The binder covered one face of a β-sheet in its target, an Activator of Hsp90 ATPase homologue 1/2-like C-terminal domain-containing protein from unclassified Gemmatimonadota. On this target surface, hydrophobic L75, V76, L82 and V98 lay among the small polar S84, T86, T100 and T115, with charges supplied by E73, E78, E102 and R118.

Target sequence: MSTRAESDVLVVRRLLPVPRQRVFAAWLDPESLARWMCPGQMTRATAEVDARVGGKFLIVMHHGDLSHEHRGEYLVIEPPSLLSFTWISAATDHQPTVVTVELQERGGGTELTLTHQRLPRARIGAHRSGWTDIVRKLEVELTASK

Starting 76-residue minibinder: MEVVRLRLIIRGERLEVRALTREELERLVERYRRELEELFRRGEIEPLENIERPGFEKAIFRFRDGEYATMLVYRR

Predicted complex (target, then binder):
Amino acid sequence: MSTRAESDVLVVRRLLPVPRQRVFAAWLDPESLARWMCPGQMTRATAEVDARVGGKFLIVMHHGDLSHEHRGEYLVIEPPSLLSFTWISAATDHQPTVVTVELQERGGGTELTLTHQRLPRARIGAHRSGWTDIVRKLEVELTASK
Amino acid sequence: MEVVRLRLIIRGERLEVRALTREELERLVERYRRELEELFRRGEIEPLENIERPGFEKAIFRFRDGEYATMLVYRR
């Protein structure tokens, strides 16, 4: 099967100094998602999650009076290493795109690789910046002193 | 001997074949690839993702009815 979608692929990688189990759990926990799943100057998110294969989610990112809805369906949930879901928003022209999160153990920490395919070409730059920022916020969330 | 396996998730239902020999795995993977290519030629599926890593492959497709199929191949 050909790689028809690779021209619209983005990849974000980050080394996180926490075990994969904690990173994986944060992607499925709506209270956690609400704290870090909002890029840049967006100050909050809300999340509703049915964390099972075939289950759906709604993540709303807030920027002032504006809100941006992101919906999807979980396609793969294989803790602690592999999560895939669709990502549908106005920025995907309301078409399903796929996000895959791979977590590899690296010296007591985790190498996170996020792959997002079939984005409209005009939206790749903004999504790269957004996902880079979101994954940075995820590190802050997981390493915050409590 | 490492465990090799093929996992399919078709319309939310998981099917797994484990403990195959590598030769059996490669025959099954090739058969499924040919079947998926034929479905693609007929316009019955659309590829949404393909990821290849050493010892691991993953592909996701969408059926015309809007449901999904995922193939995961673990060679290690």

All structures and outcomes here were model predictions, and experiments might show otherwise. Each mutant was made from, and compared with, the current lead, initially the starting design. Below, residues belong to the binder unless assigned to the target.

## Mutant 1: E49R+R62Y

E49, in strand 3, touched target V98 and Q117 and hydrogen-bonded to target T100, while R62, in strand 4, rested against target P96. The mutant was far less likely to bind, by the model. No reliable complex emerged, so neither mutation could be singled out.

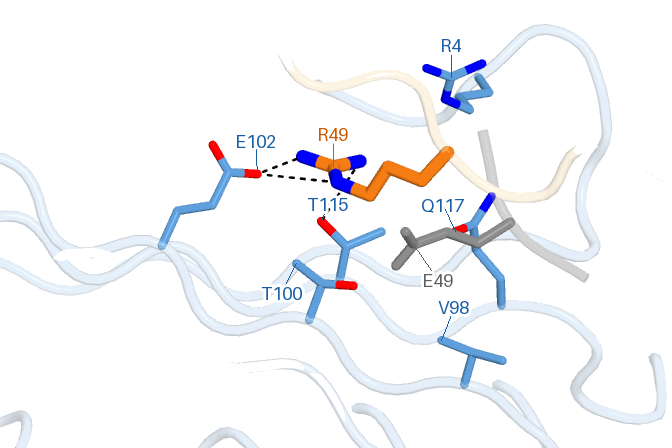
E49R near target V98, T100 and Q117, with the old side chain gray, the new one orange and target residues blue. Each close-up shows one of several predicted models, with close polar atoms joined by dashes; some don't hold up in repeat predictions, and the text doesn't count them.

## Mutant 2: G12Q+R14V

Loop residue G12 grazed target V53, and R14, in strand 2, had no lasting target contact. The pair was computed to be strongly unfavorable, and the binder's placement became uncertain. The loop may have needed a backbone conformation that glycine adopts most easily.

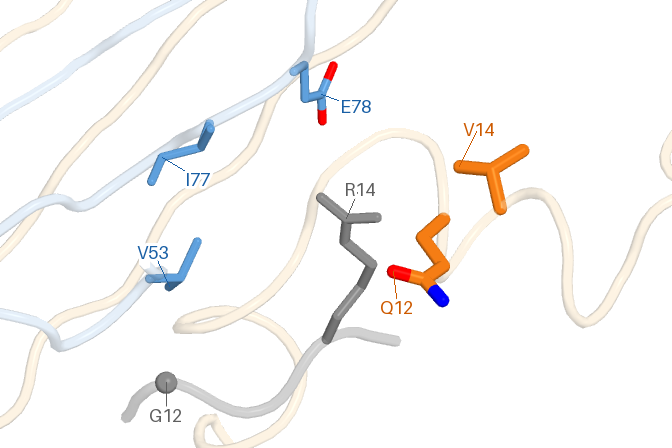
G12Q+R14V, laid onto the earlier design's pose, near target V53, I77 and E78.

## Mutant 3: R14K+I51D

R14 had no regular partner, whereas I51, in strand 3, lay against target T100 and T115. By the model, binding became less likely. K14 reached target V53, but D51 sat near target E102, and the backbone hydrogen bond from N50 to target Q117 disappeared. Lost packing and repulsion between the acids probably contributed.

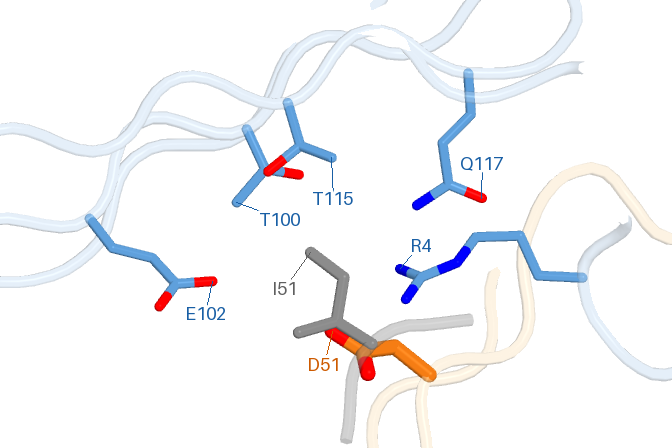
I51D near target T100, E102 and T115.

## Mutant 4: R53I+Y74F

R53, in strand 3, formed a salt bridge with target E102, and Y74, in strand 5, hydrogen-bonded to target E78. Replacing both was computed to be highly unfavorable. No dependable pose was found, perhaps because neither new side chain could hydrogen-bond to a carboxylate.

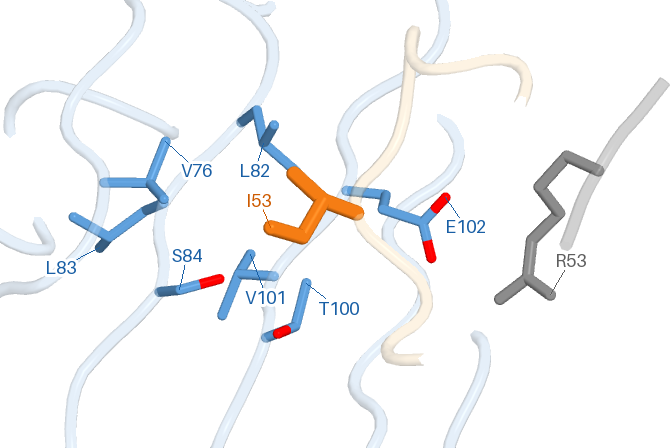
R53I, laid onto the earlier design's pose, near target L82, T100 and E102.

## Mutant 5: P47D+I51D

The backbone of P47, in strand 3, hydrogen-bonded to target R118, and I51 covered target T100 and T115. This mutant was much less likely to bind, by the model, and had no well-defined pose. D51 was again suspect, and D47 may have added to the penalty on an already acidic surface.

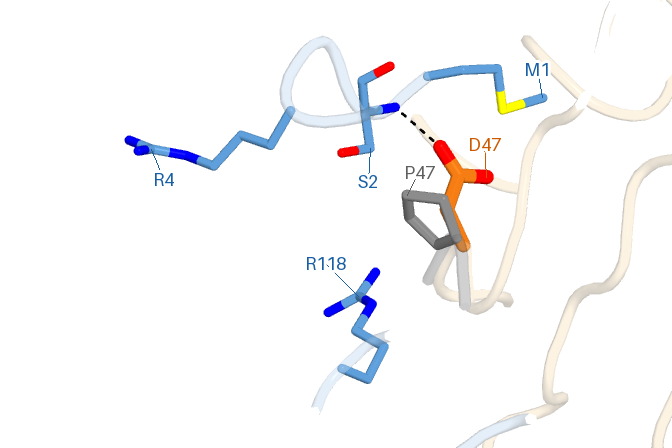
P47D near target R4 and R118.

## Mutant 6: F40G+K58F

F40, in the helix, made no persistent target contact, while K58, in strand 4, hydrogen-bonded to target S84 and T100. The computed effect was very unfavorable, leaving no trustworthy complex. Glycine could have destabilized the helix, and a rigid ring may have fitted poorly at position 58.

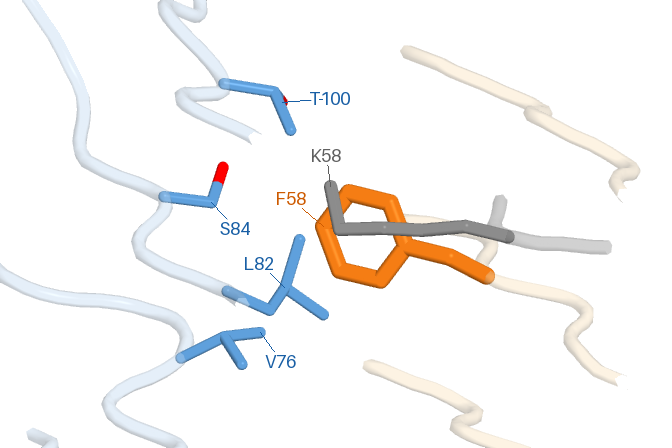
K58F near target V76, S84 and T100.

## Mutant 7: R14Y+E46Y

R14 lacked a steady partner, and E46, in strand 3, formed a salt bridge with target R118. The two tyrosines made binding far less likely, by the model. Y46 could not preserve the ion pair, but the pose was too uncertain to establish a cause.

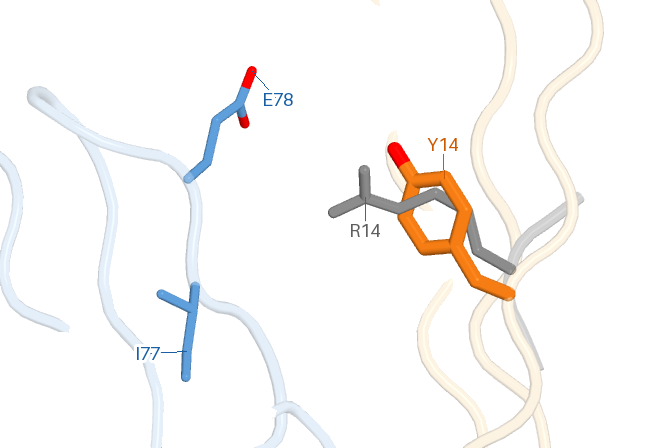
R14Y near target I77 and E78.

## Mutant 8: E37W+P47Q

Helix residue E37 did not consistently touch the target, and P47 bonded through its backbone to target R118. The pair was computed to be roughly neutral and was not kept. Q47 preserved the bond and W37 stayed out of contact, suggesting that proline itself was dispensable.

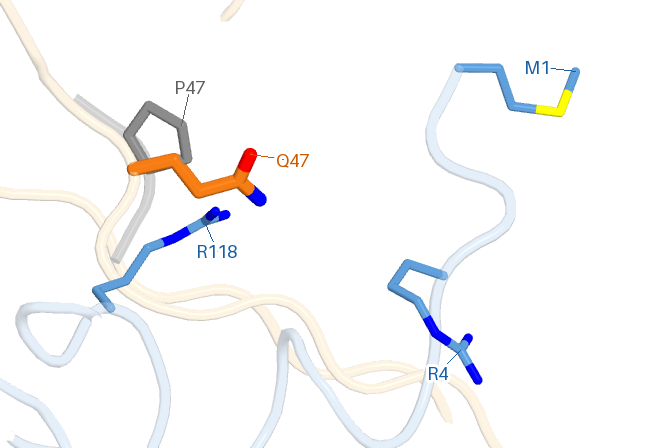
P47Q near target M1, R4 and R118.

## Mutant 9: R14M+P47F

These mutations replaced the unengaged R14 and, again, P47, the backbone partner of target R118. By the model, the mutant was far less likely to bind. It could not be placed reliably, so contacts offered no explanation, although position 47 may have tolerated an aromatic ring less well than glutamine.

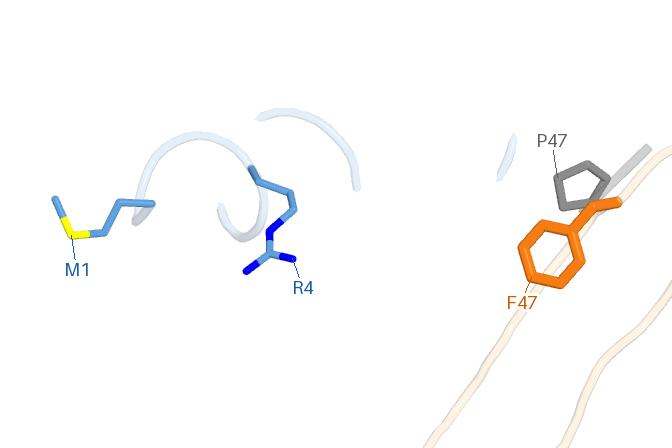
P47F near target M1 and R4.

## Mutant 10: E49S+K58L

E49 touched target V98 and Q117 and hydrogen-bonded to target T100, while K58 hydrogen-bonded to target S84 and T100. The combination was computed to be favorable and became the current lead. S49 still touched target V98 and now hydrogen-bonded to target Q117, and L58 met target V76. Elsewhere, F56 reached target L82 and R5 paired with target E78, while E46 lost its salt bridge. Smaller, uncharged residues probably cost less to bury against this uncharged patch, though their separate effects were unresolved.

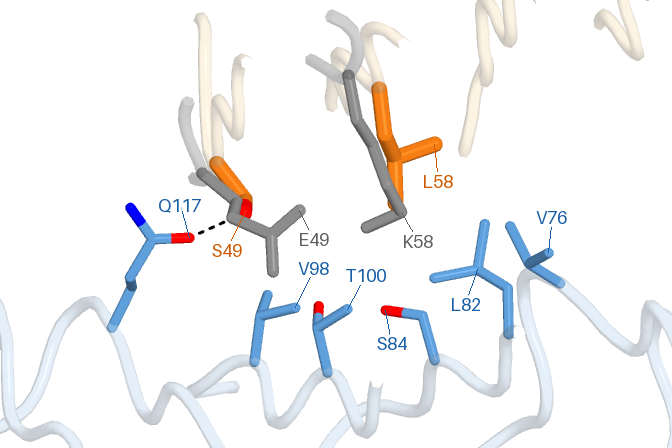
E49S+K58L near target V76, V98, T100 and Q117.

## Mutant 11: R7I+L72F

R7, in strand 1, formed a salt bridge with target E78, and L72, in strand 5, touched target E78 and L82. Binding was about as likely as before, by the model, and the current lead stood. I7 lost contact, while F72 additionally reached target V76. A new salt bridge from R14 to target E78 may have offset those lost from R5 and R7.

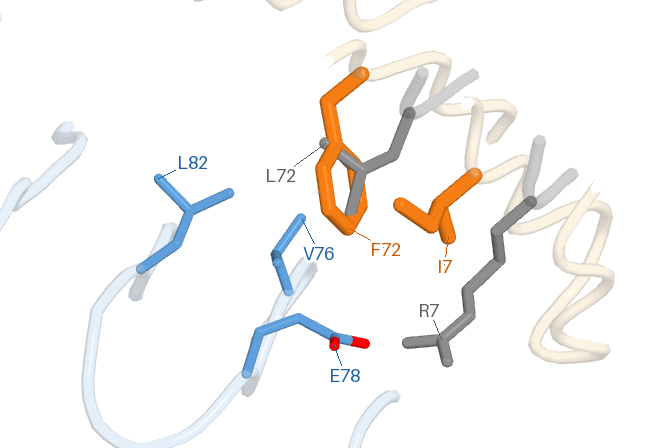
R7I+L72F near target V76, E78 and L82.

## Mutant 12: R14V+I60T

R14 had no stable contact in the current lead, and I60, in strand 4, leaned on target L75. The mutant was more likely to bind, by the model, and both mutations were carried forward. V14 met target V53, T60 stayed against target L75, and L48 and Y68 reached target P96. Broader nonpolar contact plausibly helped. In hindsight, G12Q was the likelier liability in mutant 2.

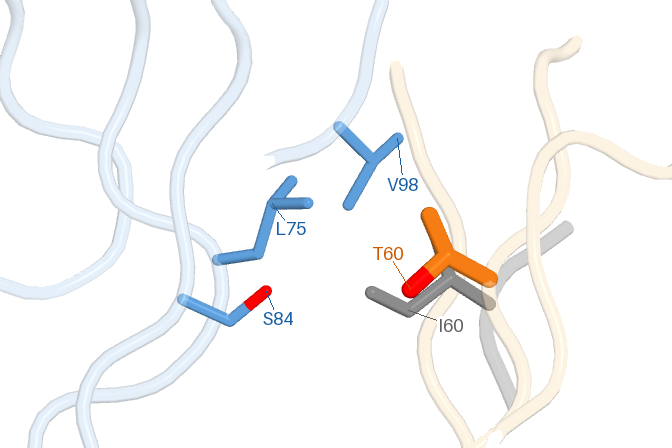
I60T near target L75, S84 and V98.

## Mutant 13: S49R+R62K

S49 sat against target V98 and Q117, and R62 against target P96. The change was computed to be strongly unfavorable. R49 gained hydrogen bonds to target S84 and T100, and K62 still touched target P96, although L48 no longer did. As mutant 1 also suggested, burying a large cation at position 49 may have been costly, even with new hydrogen bonds.

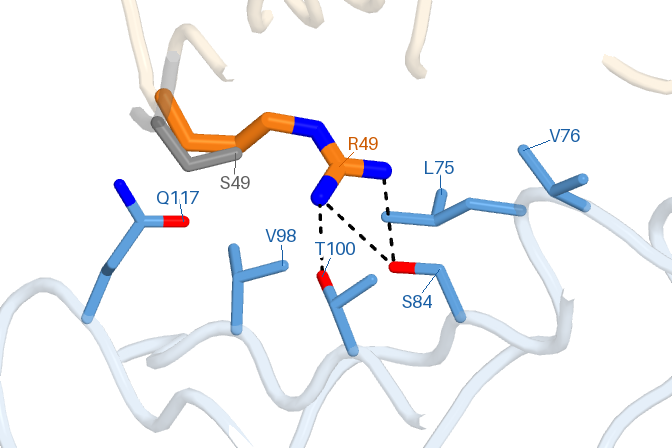
S49R near target S84, V98 and T100.

## Mutant 14: E52R+L58G

E52, in strand 3, had no sustained target contact, whereas L58 touched target V76. The model rated this mutant less likely to bind. Neither new residue engaged the target, and R53 and F56 lost packing against target E102. Removal of the leucine side chain seemed the more probable cause.

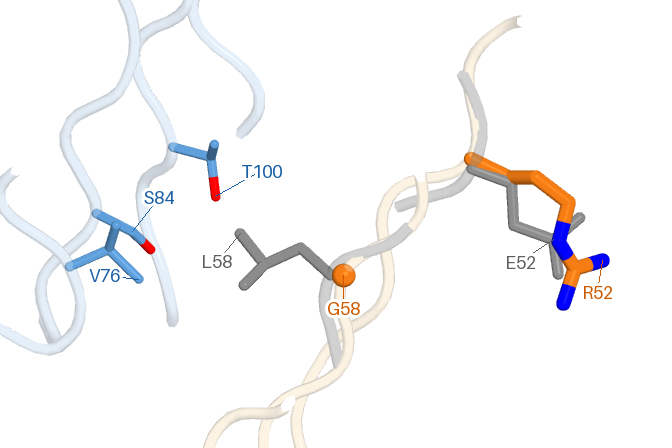
E52R+L58G with target V76, S84 and T100.

## Mutant 15: E67K+Y68L

In strand 5, E67 lay near the like-charged target E73, and Y68 spanned target E73, L75, T86 and P96. Together, the mutations were computed to be unfavorable. K67 found no partner, and L68 touched only target L75. Losing the ring's broad coverage apparently outweighed any relief of repulsion.

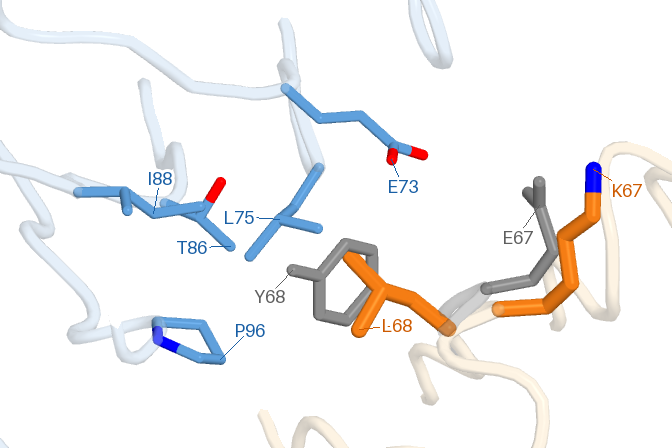
E67K+Y68L near target E73, L75, T86 and P96.

## Mutant 16: F40A+R62E

F40 lay outside the interface, and R62 contacted target P96. The modelled likelihood of binding hardly moved, and neither mutation was retained. A40 remained unengaged and E62 only brushed target P96, suggesting that neither original side chain was essential.

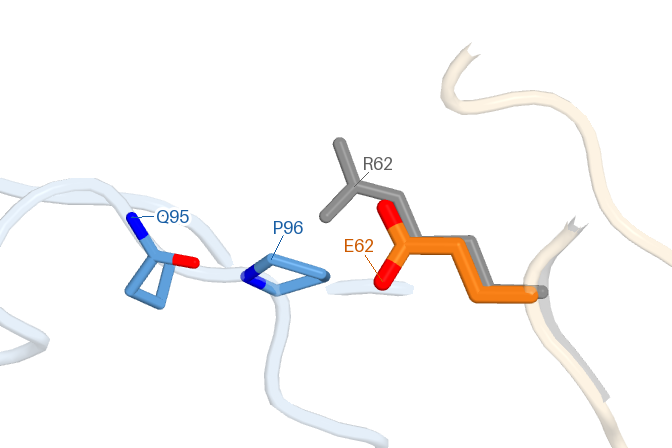
R62E near target Q95 and P96.

## Mutant 17: R5Q+N50H

R5, in strand 1, formed a salt bridge with target E78, and the backbone of N50, in strand 3, hydrogen-bonded to target Q117. Computed to be favorable, this mutant became the current lead. Q5 gave up the salt bridge and H50 kept the backbone bond, so the contacts did not explain the gain.

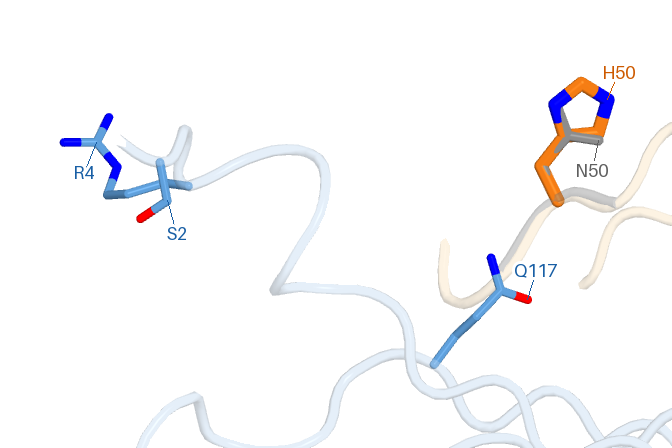
N50H near target S2, R4 and Q117.

## Mutant 18: L58F+T70A

L58 rested on target V76, and T70, in strand 5, lightly touched target L75 and V76. Binding became much less likely, by the model. F58 contacted target V76, S84 and T100, and A70 remained marginal, but I9, L48 and F56 lost contact with target V53, P96 and E102, respectively. Consistent with mutant 6, the ring may have wedged the surfaces apart.

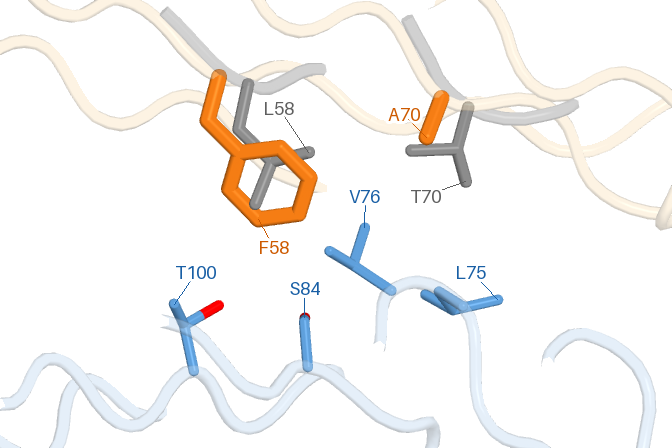
L58F+T70A near target L75, V76, S84 and T100.

## Mutant 19: I9L+R53K

I9, in strand 1, touched target V53, while R53 both lay against target E102 and formed a salt bridge with it. The pair was computed to be unfavorable. L9 kept its contact, whereas K53 kept only the salt bridge. Arginine's flat guanidinium group may have fitted better, although an effect of I9L could not be excluded.

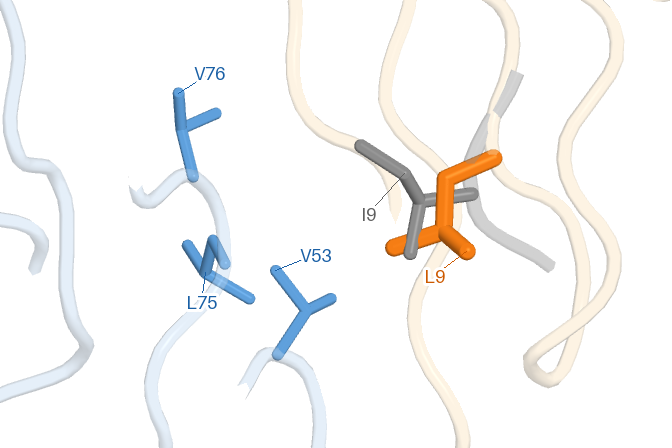
I9L near target V53, L75 and V76.

## Final design and target preferences

The best design was mutant 17, which carried R5Q+R14V+E49S+N50H+K58L+I60T and was far more likely to bind than the starting design, by the model.

Final sequence: MEVVQLRLIIRGEVLEVRALTREELERLVERYRRELEELFRRGEIEPLSHIERPGFELATFRFRDGEYATMLVYRR

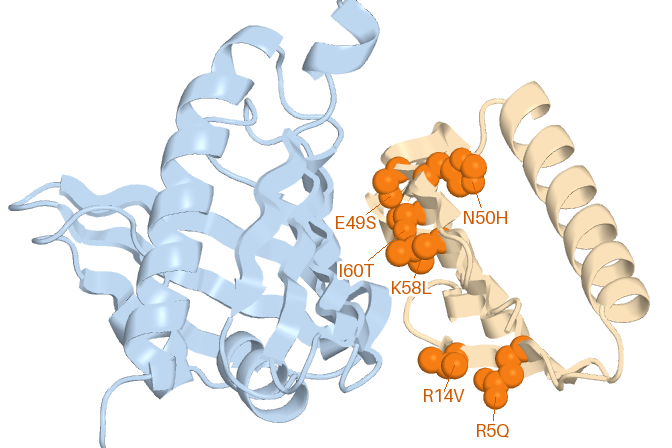
The final complex, with the target pale blue, the binder pale orange and side chains that differ from the start shown as orange spheres.

The predictions favored a binder whose strand 3 made backbone hydrogen bonds from positions 47 and 50 to target R118 and Q117, with hydrophobic L48 against target P96 and V98, and I51 against target T100 and T115. Over the uncharged part of the sheet, they favored a small neutral residue at 49 and a medium aliphatic one at 58, and accepted threonine at 60. The preferred arrangement also placed an aromatic ring at 68 across target L75, T86 and P96, and β-branched residues at 9 and 14 near target V53. Arginine at 53 complemented target E102, while Y74 and the more replaceable R7 engaged target E78.

The predictions disfavored designs with arginine at 49, aspartate at 51, or phenylalanine or glycine at 58, as well as those that replaced G12, R53 or Y68. Because every mutant carried two mutations, these assignments remained inferences, best supported where a result recurred, as at 49, 51 and 58. There, uncharged side chains of fitting size appeared to matter more than additional contacts.